Designing a minibinder against an ArsR family transcriptional regulator

The binder covered a mostly helical patch on an ArsR family transcriptional regulator, where exposed leucines and prolines lay among acidic and basic side chains. All structures and binding outcomes described here came from computation, and none was measured.

Target sequence: MSTSTAEATGEDRLSKTEFRDRLRELPPSAKLVAKVLESDAPLSQGQLADESLLPDRTVRYALNRLEESDLVGSRYSFKDARKQVYYLNC

Starting binder, 92 residues: PSIRELYRELAERFRKLIERLKEKGASESDIELAQFLYEFVEENAEGRGPSPEKLKRFFSIYIEVLREFFLGLAPEEVEAIIEAMEELIRAL

Structure prediction before any mutation:
Amino acid sequence: MSTSTAEATGEDRLSKTEFRDRLRELPPSAKLVAKVLESDAPLSQGQLADESLLPDRTVRYALNRLEESDLVGSRYSFKDARKQVYYLNC
Amino acid sequence: PSIRELYRELAERFRKLIERLKEKGASESDIELAQFLYEFVEENAEGRGPSPEKLKRFFSIYIEVLREFFLGLAPEEVEAIIEAMEELIRAL
């Protein structure tokens, strides 16, 4: 029986193969956002826009697609509880 | 070479990559990604981009994407782009 809990904060991790298979089907913006998170997570939406050089709404769209596929998780920042930060689920 | 000239050469190398990917029968998803990357280069060829420091980080990410998604299908074209990007990064 698994002892890990499946919480919203990244306890449910995908294998690297499953992650890549799902990512391959997503738009280019999602692939870039995933690469930025691989390098520098955890990051807020604003930090992702700054790092990816994508418009804010494009980053939001990319994050929505990544979340729908369970490729990223989020949590609230301890320093600023109004801000979400994102990370990869792999 | 000027920054504009380096961007222009980078854009040309991206066009060659896209043509090679089409010749190799790459997936629509891979072609879409390559075109997305190419469009950014075209938009910044005019010199109205973000700061040099942001561009250096951004192009480092591009190199990782190129290696992961395209090196197997178009190794010569990917290496030519990486060379051009590294030259641009040094000039920025």

The binder initially met this surface through its second and third helices and the loop between them. Each variant was made from the best design so far and compared with it. Below, target residues are always labelled as such, and all others belong to the binder.

1. K54->R/Y62->W/F69->T underperformed the starting design in silico. On the third helix, K54 had formed a salt bridge with target D50 and packed against target L53, whereas arginine only grazed target D50 and E51. W62 still lay against target L32, and T69 gave up target R24 while reaching target P28 and hydrogen bonding to target K31. The lost bridge may have mattered.

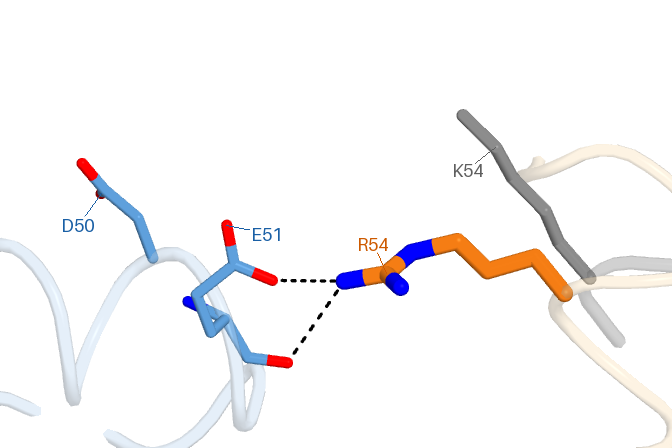
K54->R near target D50 and E51, with the old binder laid onto the new pose; in close-ups, old side chains are gray, new ones orange and target residues blue. These views use one predicted model apiece and draw its polar contacts as dashes; the text follows the consensus of the predictions, so the two can differ.

2. L33->I/F40->P/P50->R was a far poorer predicted binder, with no reliable placement on the target. L33 had covered target P28 and K31, while F40 and the loop residue P50 had both rested on target L53. Proline lacks the backbone NH that a helix needs, so it may have disrupted the second helix at position 40.

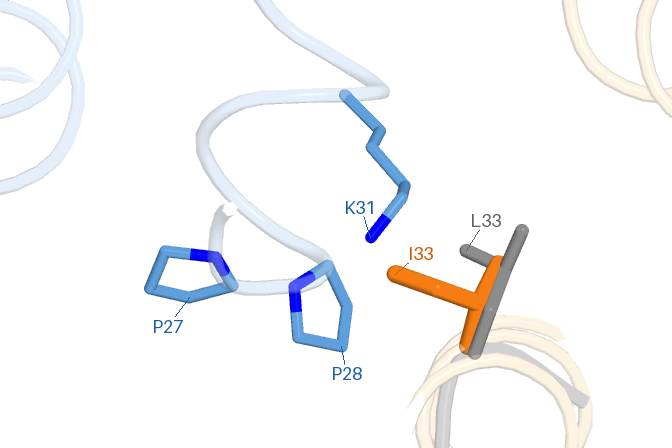
L33->I near target P27, P28 and K31, with the variant laid onto the earlier design's pose.

3. With E32->D/L33->M/F36->R, the modelled interaction got much weaker. M33 held on to target P28, but D32 and R36 found no stable partners. F36 had spanned target P28, L32 and L54, a nonpolar surface probably ill suited to arginine. The binder also shifted, and S29 lost its hydrogen bonds to the target.

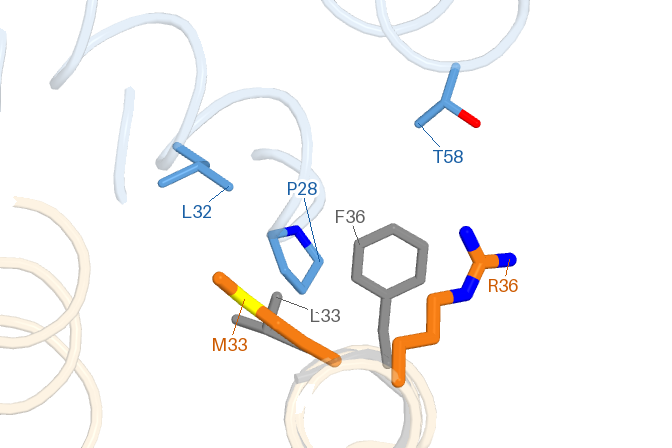
L33->M/F36->R near target P28, L32 and T58, with the old binder laid onto the new pose.

4. I61->L/Y62->W/F69->T outperformed the starting design in silico and became the best design so far. The binder settled into a shifted position, where the larger ring of W62 reached target P28 as well as L32. L61 sat more loosely than isoleucine had against target K35, T69 kept target K31, and E64 gained a salt bridge with target K35. Variant 1 had shared two of these edits, so the difference lay in adding L61, keeping K54, or both.

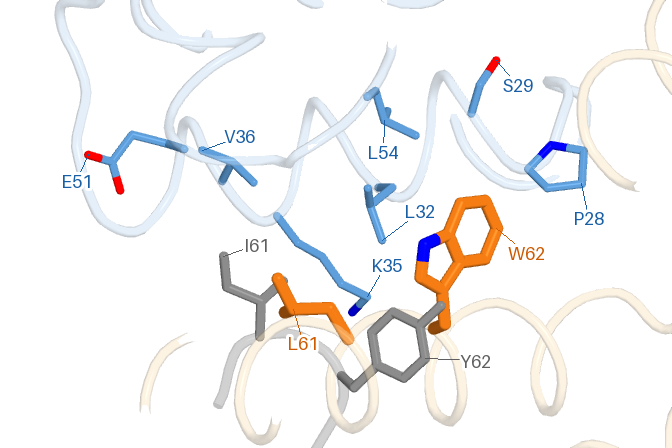
I61->L/Y62->W near target P28, L32, K35 and V36.

5. V65->I/E68->S was predicted to impair binding severely. V65 had nestled among target P28, K31, L32 and K35, and isoleucine no longer reached the last of these. The short, neutral serine dropped the salt bridge from E68 to target K35, and E64 stopped packing there too. Loosening the hold on that lysine was a plausible cause.

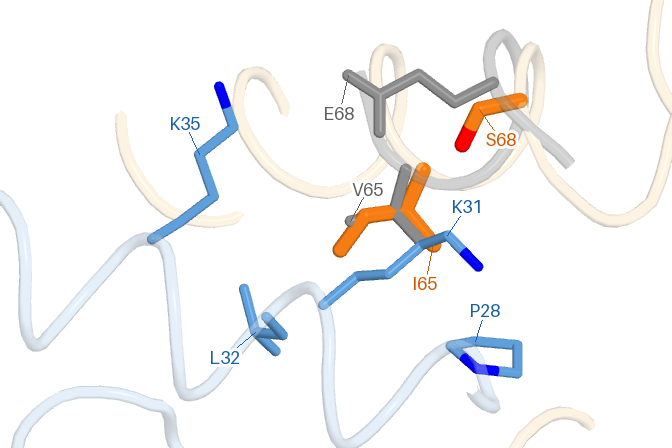
V65->I/E68->S near target P28, K31, L32 and K35.

6. E32->S/R57->A underperformed by a wide margin in silico. In the best design so far, binder E32 had paired with target R57, and binder R57 with target D40. Neither small, uncharged replacement kept a lasting contact, and a new hydrogen bond from K54 to the backbone of target D50 apparently could not make up for the salt bridges.

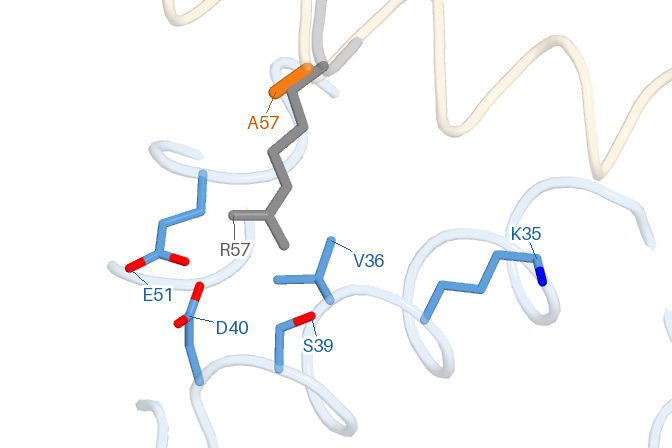
R57->A near target S39, D40 and E51.

7. L33->A/F36->A/L61->E was expected to hurt binding badly. A33 touched target P28, but A36 kept only target P55, losing the phenylalanine's contact with target L54. E61 brought a charge against the nonpolar target L32, while E68 lost its salt bridge to target K35. Reduced cover over the target's leucines and a poorly placed acid could both have contributed.

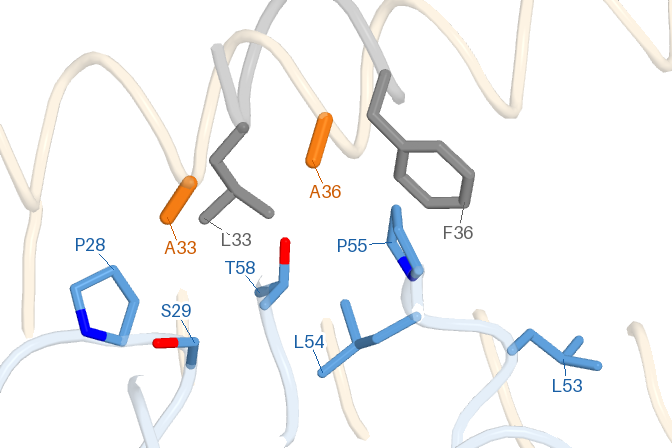
F36->A/L33->A near target P28, L54 and P55.

8. S29->D/L33->F/F36->D was a better predicted binder, and all three second-helix edits were carried forward. Serine had only brushed target Y61, whereas D29 hydrogen bonded to it, packed against it and target P27, and formed a salt bridge with target R65. F33 filled out a previously loose contact, covering target P28, S29, L32 and L54. D36 stayed on target P55 and hydrogen bonded to target T58. The ring at 33 seemed to take over the nonpolar role of F36, leaving the acids to meet polar partners.

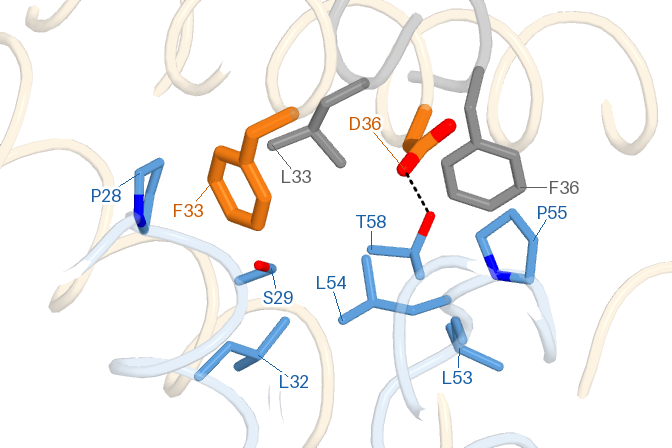
L33->F/F36->D near target P28, L32, L54, P55 and T58.

9. F33->H/F58->I was predicted to improve binding further, making it the best design so far. Histidine kept target P28 and L32 but let go of target S29 and L54. On the third helix, I58 added target S52 to the phenylalanine's contacts with target E51 and L53. Nearby, P50 packed against target L53 and K54 hydrogen bonded to the backbone of target D50. The smaller residue at 58 may have let this end sit closer, though neither edit was tested alone.

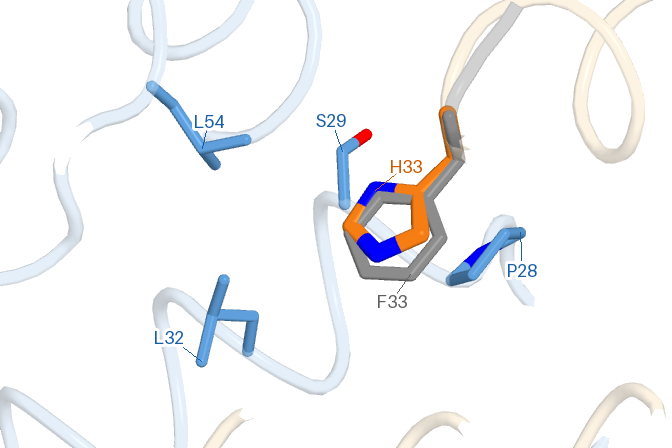
F33->H near target P28, S29, L32 and L54.

10. After I58->N/V65->W/T69->W, the modelled interaction was far weaker, and no trustworthy bound arrangement emerged. I58 had lain along target E51, S52 and L53, V65 between target P28 and K35, and T69 on target P28. Two tryptophans a helical turn apart may have been too bulky, and asparagine offered little nonpolar surface to target L53.

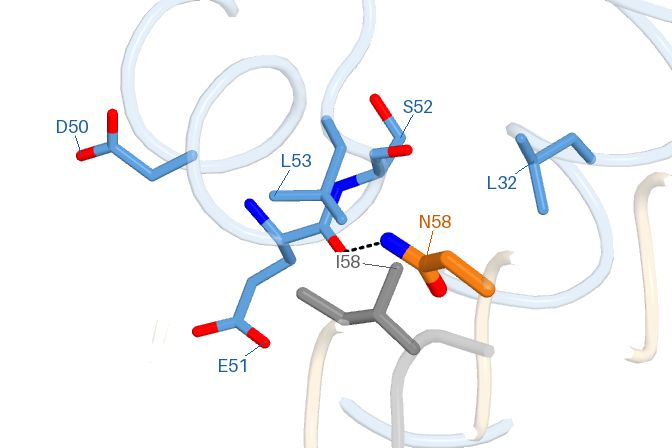
I58->N near target E51, S52 and L53.

11. D29->W/T69->I was a much poorer predicted binder and could not be placed with confidence. Tryptophan removed the acid that had engaged target Y61 and R65 and added considerable bulk. Isoleucine replaced the threonine beside target P28, a milder change, but the two effects could not be separated.

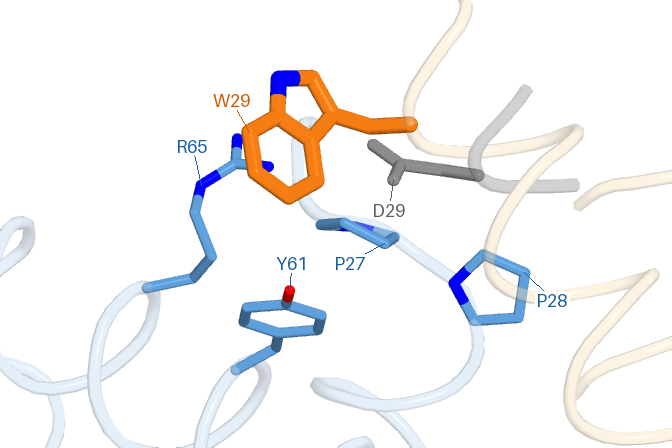
D29->W near target P27, Y61 and R65.

12. D36->S/F40->Q/V65->A underperformed in silico. S36 kept the hydrogen bond to target T58 but lost a salt bridge that D36 had been making with target R57. Q40 extended from target L53 to L54 and P55. Alanine, however, only skimmed target L32 where valine had fitted snugly, and K54 lost its salt bridge to target D50.

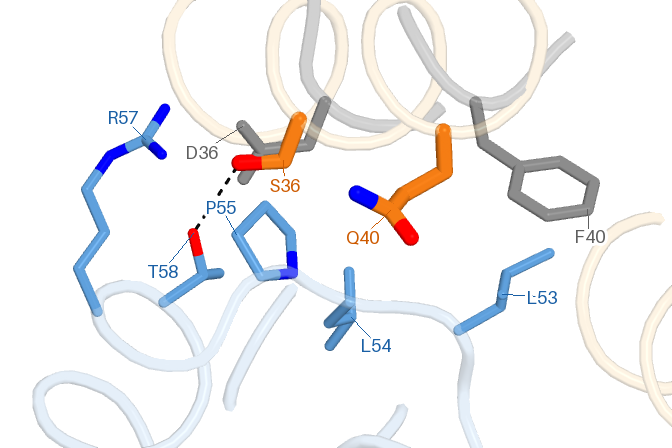
D36->S/F40->Q near target L53, P55, R57 and T58.

13. H33->T/F40->L/K54->H was expected to hurt binding. T33 traded target L32 for target S29, while L40 stayed on target L53. H54 moved to target E51 and L53, giving up the lysine's salt bridge and backbone hydrogen bond with target D50. Histidine is shorter and mostly uncharged, so it was probably a poor substitute beside that acid.

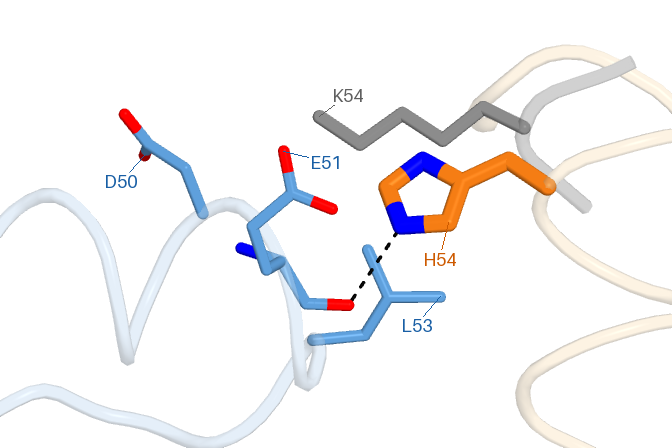
K54->H near target D50, E51 and L53.

14. The modelled interaction weakened sharply with D29->G/H33->Y/V65->Y. Glycine, having no side chain, lost the links to target P27, Y61 and R65, and Y33 slipped off target L32. Y65 hydrogen bonded to the backbone of target K31 but left target P28 and K35, again suggesting that a large ring fitted this site poorly.

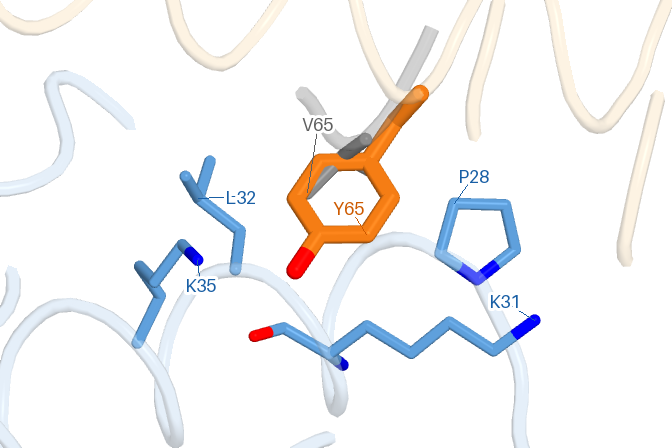
V65->Y near target P28, K31, L32 and K35.

15. F40->Q/V65->P/E68->D was predicted to impair binding greatly. Q40 made only glancing contact with target L53. P65 lost target L32 and probably strained the third helix. The shorter D68 lay against target K31 instead of pairing with target K35, and farther away D29 lost its salt bridge to target R65.

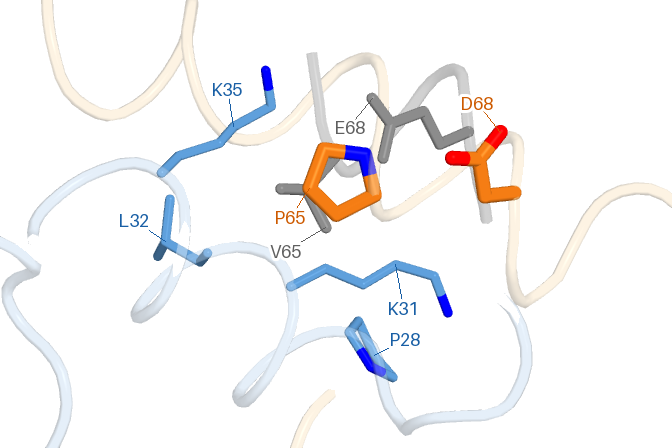
V65->P/E68->D near target K31, L32 and K35.

16. D36->S/E64->K left predicted binding about the same and was not kept. S36 again held target P55 and T58 without the salt bridge to target R57, and K64 lost the glutamate's bridge to target K35. New pairings of E32 and E39 with target R57 may have compensated. This hinted that the decline in variant 12 owed more to its other edits than to serine.

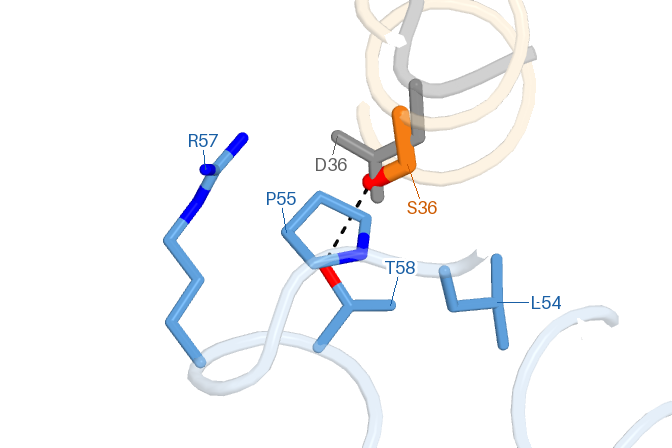
D36->S near target P55, R57 and T58.

The best design overall was variant 9, a far better predicted binder than the start, with a confidently modelled interface. It carried S29->D/L33->H/F36->D/F58->I/I61->L/Y62->W/F69->T.

Final sequence: PSIRELYRELAERFRKLIERLKEKGASEDDIEHAQDLYEFVEENAEGRGPSPEKLKRIFSLWIEVLRETFLGLAPEEVEAIIEAMEELIRAL

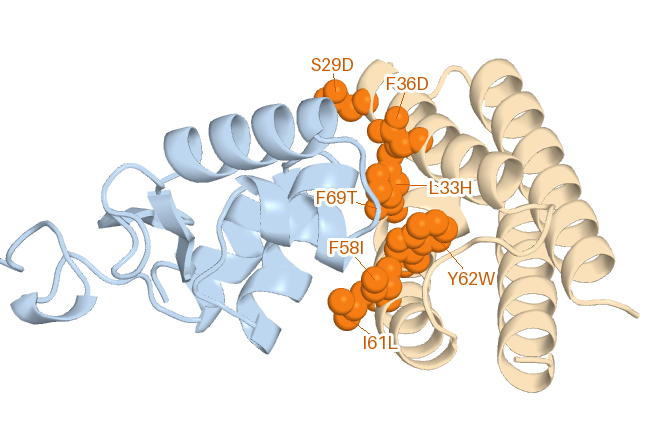
The whole final complex, with the target pale blue, the binder pale orange and side chains that differ from the start as orange spheres.

Although edits always came in groups, the predictions favored a closely fitted, largely nonpolar centre. Target P28 and L32 were covered by a modest ring at binder position 33, tryptophan at 62, valine at 65 and threonine at 69, with L61 beside target V36. F40, P50 and I58 surrounded target L53.

Around that centre, the predictions favored matched polar partners: aspartate at 29 for target Y61 and R65, a small hydrogen-bonding residue at 36 for target T58, lysine at 54 for target D50, arginine at 57 for target acids, and glutamate at 68 for target K35. The charges at 36 and 64 appeared more negotiable. Changes to avoid, on these predictions, included proline within the contacting helices, arginine at 36, stripping the charges at 29, 54, 57 or 68, and replacing V65, since every variant that altered it underperformed in silico.